Designing a nanobody against an OmpA family protein

The surface this nanobody covers is made mostly of strands and neighboring loops, where charged side chains lie beside tyrosines. It belongs to an OmpA family protein from Burkholderiaceae.

The target sequence is: MLSTQIAFACVPSRNVDIYFAFDSAEISAAEFRRLADWALEQRKNYPNQQAIYLDGYAEEVESAPRALASRRASEVERLLVQLRFNSIPMETSAAVYRTGNVSNGKRVEVSLLPACPNDCCR

The starting nanobody is: QVQLVESGGGSVQAGGSLRLSCAASGSIFSLHIMGWFRQAPGKEREGVAALKVRNGRTYYANSVKGRFTVSLDNAKNTVYLQMNSLKPEDTALYYCAARADTTLEGDPFEDMDYWGQGTQVTVSA

In silico complex, binder last:
Amino acid sequence: MLSTQIAFACVPSRNVDIYFAFDSAEISAAEFRRLADWALEQRKNYPNQQAIYLDGYAEEVESAPRALASRRASEVERLLVQLRFNSIPMETSAAVYRTGNVSNGKRVEVSLLPACPNDCCR
Amino acid sequence: QVQLVESGGGSVQAGGSLRLSCAASGSIFSLHIMGWFRQAPGKEREGVAALKVRNGRTYYANSVKGRFTVSLDNAKNTVYLQMNSLKPEDTALYYCAARADTTLEGDPFEDMDYWGQGTQVTVSA
């Protein structure tokens, strides 16, 4: 499906968050299914894509959290390549999640940016 | 220094729609998060919707999911809030805000560095 031209408004990014167990970069079968189902839906609804952003997080209390965040992002990237998203530019990042009461910094935020006809998709 | 200027507020009947705009100017190249907050009389200010400038990822308060959409026009450095299916409880002063500190990752509605002066939205029954 082609993005329809909207009157100078951007199509928002499509997002899914993939969660991990403490100190782990392994993706559970349930989370992998969620990622695959989501990705299939995005290919169906947005056949033209501009970029994918993978923002990996780990909580301060986890072991080597910056490295863990990076491994989490890389694992999600690897799975998206297996799902045939390798023709779309992917950018990863890794950060330690600073939070007061926000409960789950053990995740990768996946953001898919559909192609659109205006500057909001850059 | 960043200046944020809101516009688009007004009065509407329940079920109606409004679109708010927030134009950013000044030292805007380091902006990380842009978003919308609101404050109803007698209540604390609360986050409504926000987005990451880098990738367009959006965040919404549960009370507005499915009804409000935040978006960014990078060419105009303007963030929008499209508010559909408005309810009387959406009545508030709406503020645009931005966070410039890209070295800190966390809750998208905390630690905003810049604020607009607000635009009033009134939804009558």

Every structure and binding effect described here is predicted by computation, not measured. Residues are numbered sequentially along each chain, not by an antibody scheme. Replacements are always in the binder, and each round starts from the running best.

What happens with K52R/R57Q/E105Y, spanning CDR2 and CDR3? Predicted binding is greatly reduced, and the starting design stays. Originally, K52 forms salt bridges with target D55 and E109, R57 does so with target D17 and E109, and E105 hydrogen-bonds to target Y57. The variant has no reliable pose, so disrupted charge pairing is only a plausible explanation.

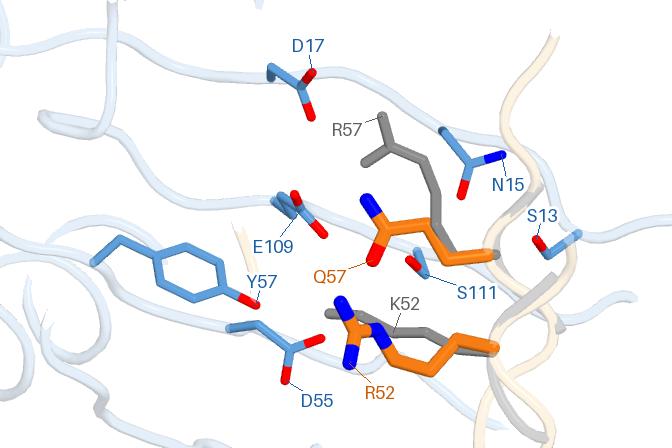
R57Q and K52R laid onto the earlier pose, with old side chains gray, new ones orange, and target residues, including D17, D55 and E109, blue. In every panel, a dashed line is a polar contact in that particular model; the text follows the consensus of the predictions, so the two can differ.

Does G106P in CDR3 make a difference? Predicted binding is essentially unchanged, and the replacement is not kept. Glycine only grazes the target, whereas proline rests against target Y57, A95 and Y97. However, the pose shifts and binder D111 loses its salt bridge to target R98, perhaps cancelling the gain.

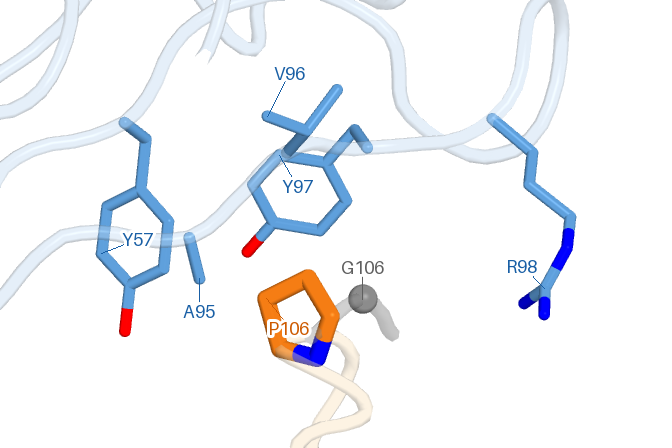
G106P beside target Y57, A95 and Y97.

How do two leucines, K52L/G56L, fare in CDR2? The variant is a poorer predicted binder and is dropped. It cannot be placed with confidence. Leucine cannot reproduce the salt bridges of K52, and at position 56 it may crowd target S13, but the two effects are not separated.

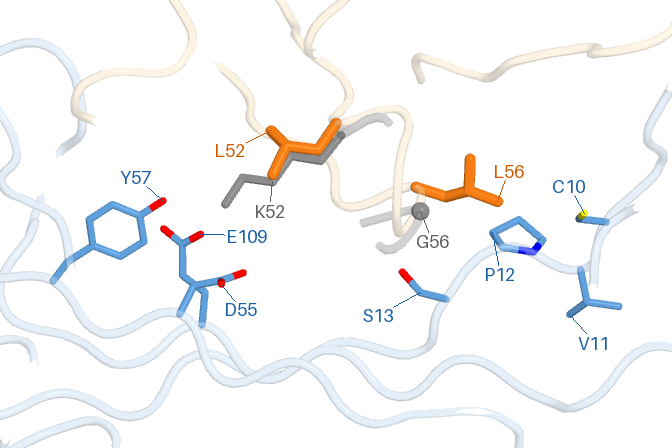
K52L and G56L near target S13, D55 and E109.

What if R57G removes a CDR2 side chain altogether? The predicted effect is strongly negative, so arginine stays. Besides pairing with target D17 and E109, it lies against target N15. No dependable pose emerges without it, which suggests that its long, positive side chain anchors the loop on this acidic patch.

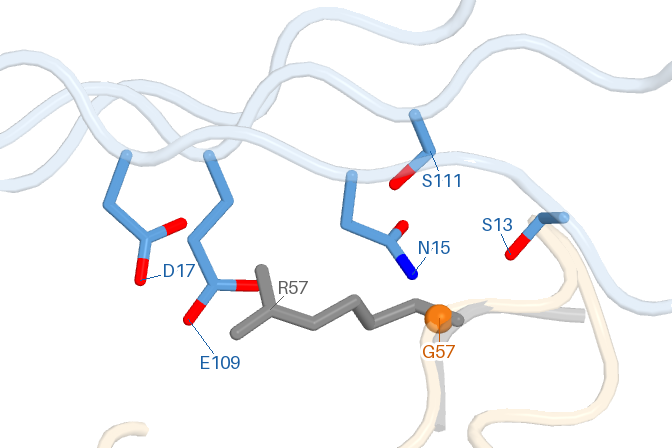
R57G laid onto the earlier pose, with target N15, D17 and E109.

And N55A, in the same loop? Predicted binding is improved, giving a new running best. Alanine gives up a hydrogen bond to target D55 but still touches target Y53. The pose shifts, and the backbones of binder A55 and G56 now hydrogen-bond to target S13. The smaller side chain probably lets the loop settle closer.

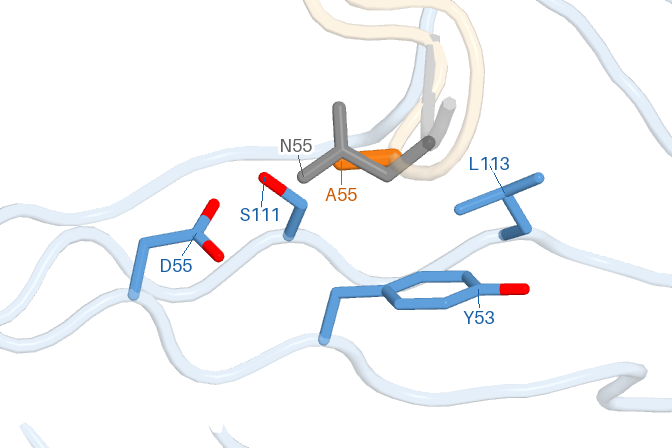
N55A among target Y53, D55, S111 and L113.

What comes of A55S/A100E/G106P? The calculation shows no real preference, and the running best stands. Serine keeps contact with target S13 and Y53, position 100 makes no lasting contact either way, and proline meets target Y57 and A95 through Y97. That added packing may be offset as the pose shifts and binder G56 and R57 lose their bonds to target S13.

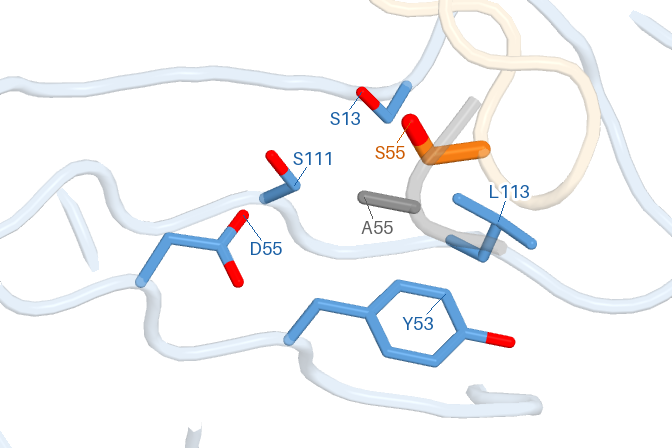
A55S with target S13, Y53 and D55.

How does A55F/Y59K in CDR2 compare? It is heavily disfavored by the calculation and discarded. Alanine sits against target Y53, while binder Y59 only brushes target E109. Phenylalanine may be too bulky here, but without a trustworthy pose the lysine cannot be ruled out as the cause.

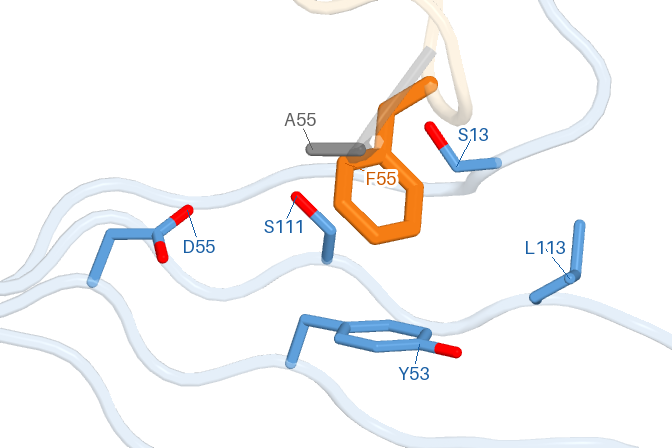
A55F with target S13, Y53 and L113.

What does L104I/G106P/D107E do to CDR3? The result is a better predicted binder, and all three replacements carry forward. Aspartate at 107 hardly reaches target N101, whereas the longer glutamate hydrogen-bonds to target Y97 and S103 and to the backbone of target V102 and S103. Isoleucine keeps contact with target V96 and adds R98, while proline touches only lightly. The glutamate's reach is a likely explanation, though it is never tested alone.

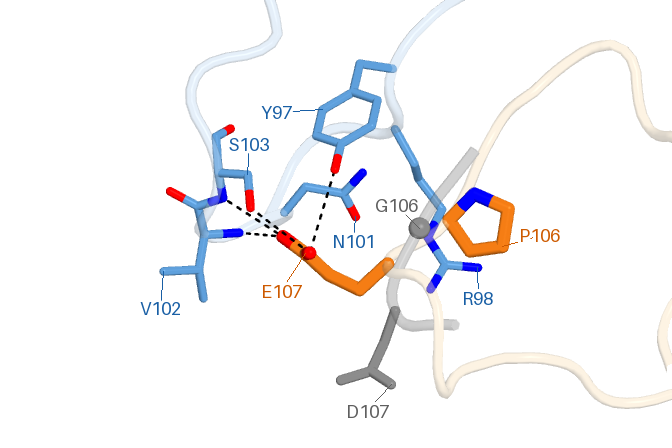
D107E and G106P beside target Y97, N101, V102 and S103.

Does D101Y matter, at a CDR3 position with no stable target contact? Predicted binding is sharply reduced, and aspartate is retained. Tyrosine just reaches target D55, but the pose shifts, separating binder K52 from that same residue and binder A55 from target Y53. The ring appears to disturb how CDR2 sits.

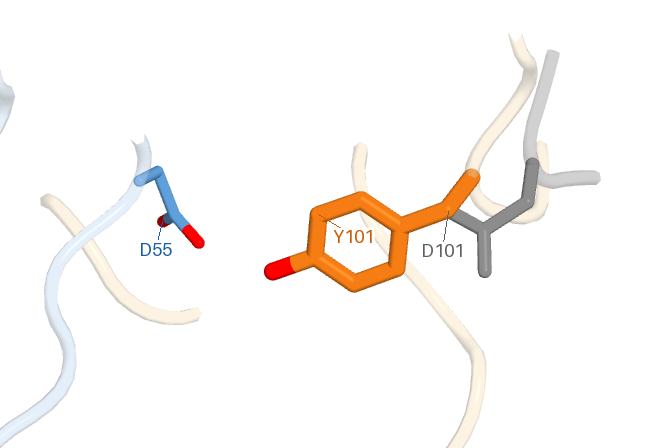
D101Y with target D55.

What about A55Q/R57Q/I104L? The predicted effect is large and negative, and none is kept. The old residues touch target Y53, the D17 and E109 pair, and V96, respectively, while the variant has no credible pose. Losing the charge at 57 fits the earlier results, although the other replacements may contribute.

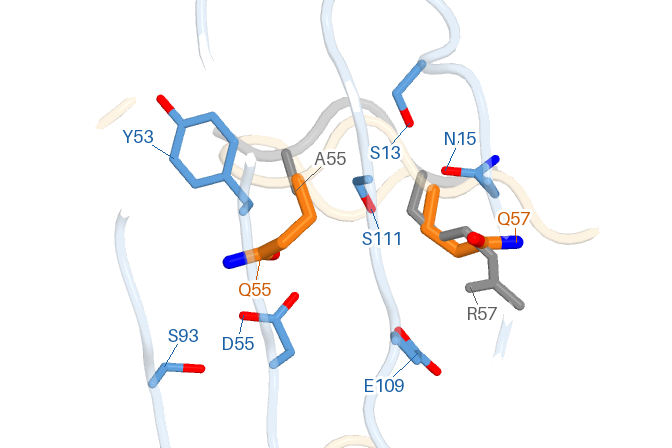
A55Q and R57Q laid onto the earlier pose, near target N15, Y53 and E109.

Where does R54D/E105Y lead? It gives a much poorer predicted binder, which is set aside. Aspartate still touches target Y53 but cannot replace arginine's salt bridge to target E91. Tyrosine leans on target R98, without the backbone hydrogen bonds that E105 makes to target V96, R98 and N101. Binder E107 also loses bonds in the shifted pose, so either loop could be responsible.

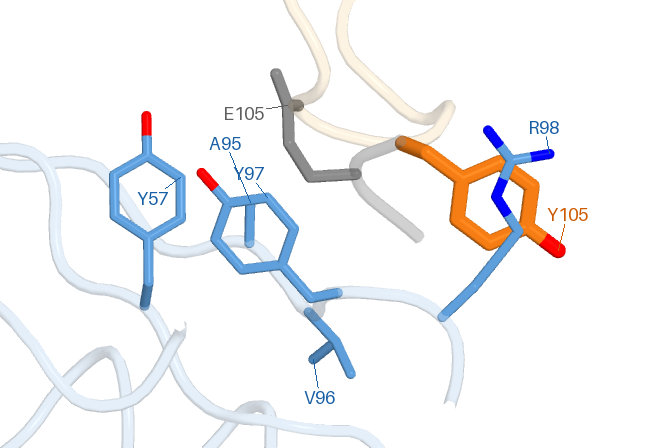
E105Y among target Y57, V96, Y97 and R98.

Does T102V/P106S in CDR3 change the picture? Predicted binding stays about level, and the running best is unaltered. The old residues only skim the target, and the new ones make no consistent contact. Binder E105 and E107 lose backbone bonds to target N101, which suggests those bonds are dispensable.

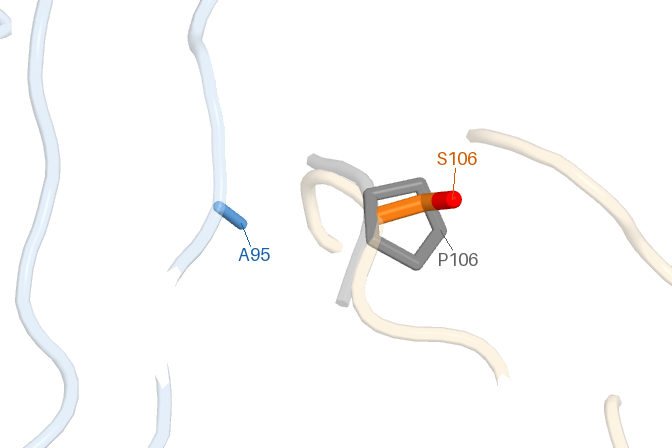
P106S near target A95, with the old binder laid onto the new pose.

What follows from R57H alone? The calculation strongly disfavors it, and arginine remains. Histidine hydrogen-bonds to target D17 and R107 and touches target E109, but in a different pose and without the salt bridges. Being shorter and mostly neutral, it probably cannot pair with both acids as arginine does.

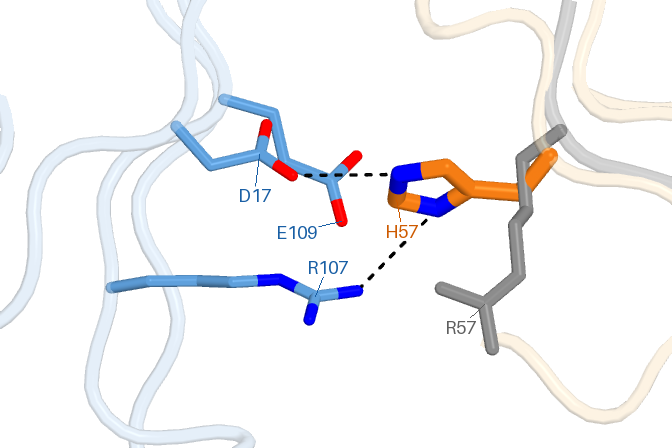
R57H with target D17, R107 and E109, the old binder laid onto the new pose.

How do the aromatic replacements R54Y/R57W perform? Predicted binding falls steeply, and both are dropped. No convincing pose is found. Neither ring carries the charge that pairs the arginines with target E91, D17 and E109, and bulk seems to be no substitute.

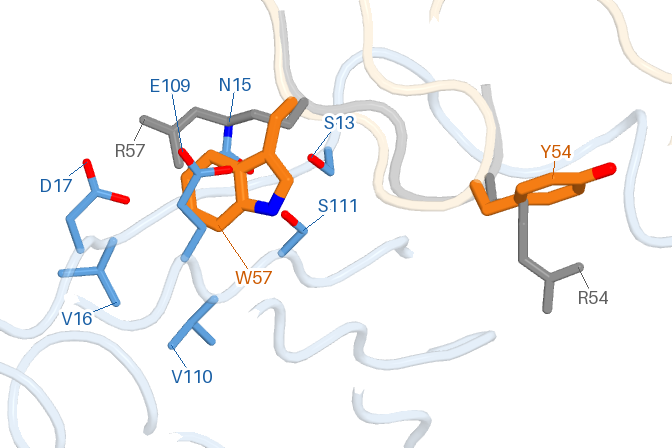
R54Y and R57W laid onto the earlier pose, near target N15, D17 and E109.

What is the effect of F29S/T58A, in CDR1 and CDR2? The pair is favored by the calculation and enters the running best. Serine lightly touches target M1, where phenylalanine has no regular contact, and alanine rests on target P12 as threonine does. Binder L51 gains packing against target V11. That may help, but these modest changes do not clearly explain the gain.

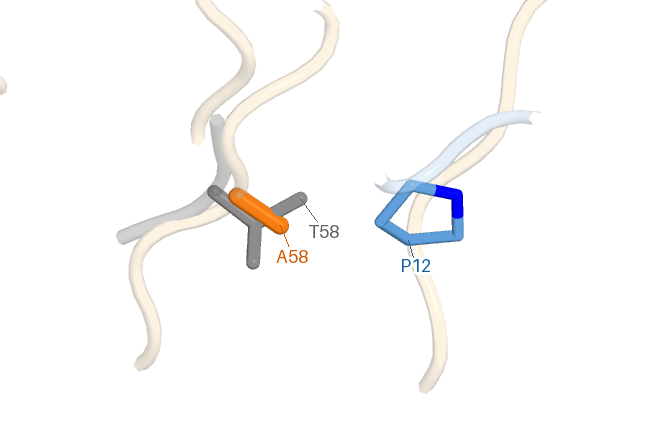
T58A beside target P12.

How is L51Q/T103R/D111A received? Its predicted effect is strongly negative, so nothing carries forward. Glutamine loosens the hydrophobic contact with target V11, position 103 loses its backbone pairing with target V96, and alanine removes a salt bridge to target R98. In the shifted pose, new packing by binder P106 apparently does not compensate.

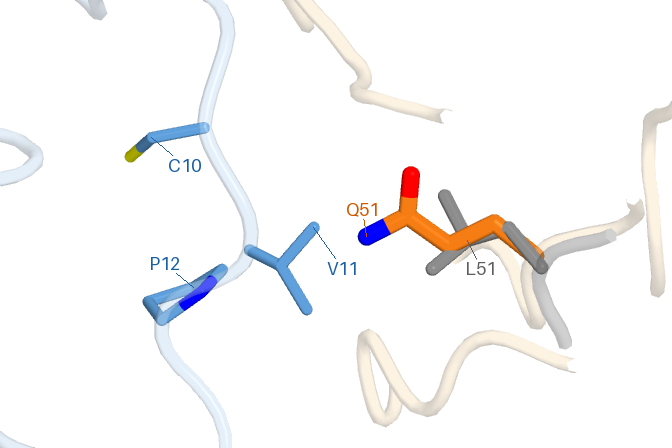
L51Q with target C10, V11 and P12.

And what of I28L/L51Y/E107L, with one replacement in each CDR? This is a far poorer predicted binder and is not adopted. Positions 28 and 51 lose their hold on target L2 and V11. Leucine at 107 lies against target Y57, A95 and Y97 in a shifted pose, but lacks glutamate's hydrogen bonds. Any of these losses could matter.

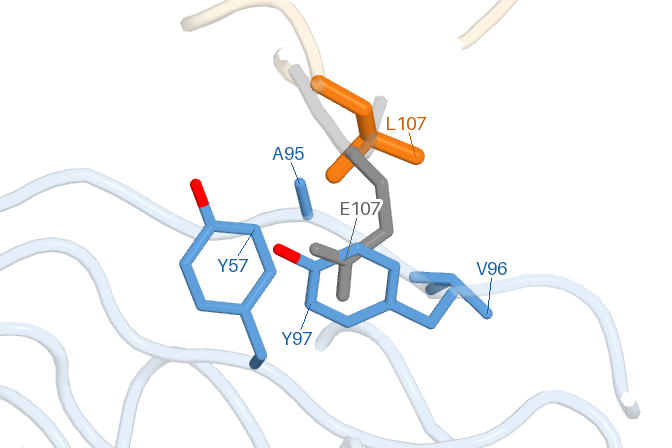
E107L near target Y57, A95 and Y97, with the old binder laid onto the new pose.

The best design overall carries F29S/N55A/T58A/L104I/G106P/D107E and is a far better predicted binder than the start. Its sequence is: QVQLVESGGGSVQAGGSLRLSCAASGSISSLHIMGWFRQAPGKEREGVAALKVRAGRAYYANSVKGRFTVSLDNAKNTVYLQMNSLKPEDTALYYCAARADTTIEPEPFEDMDYWGQGTQVTVSA

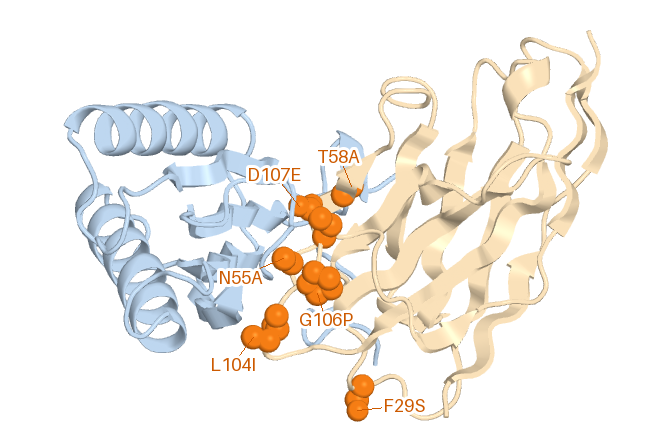
The whole final complex, with the target pale blue, the binder pale orange, and side chains that differ from the start as orange spheres.

What, then, does this target want? The predictions favor positive CDR2 side chains facing its acidic strands: K52 for target D55 and E109, R54 for target E91, and R57 for target D17 and E109. The evidence is clearest for R57, the only one of these replaced alone. They also favor a small residue at binder position 55, with the neighboring backbone bonded to target S13, and the preferred design has aliphatic I28 and L51 against target L2 and V11.

In CDR3, the favored arrangement pairs the backbones of T103 and E105 with target V96, sets I104 against target V96 and R98, and extends E107 to target Y97 and S103. Binder E110 and D111 supply negative charge for target R98. The predictions argue against removing the CDR2 charges or placing tyrosine at binder position 101, and they do not reward extra packing that comes at the cost of salt bridges and backbone hydrogen bonds.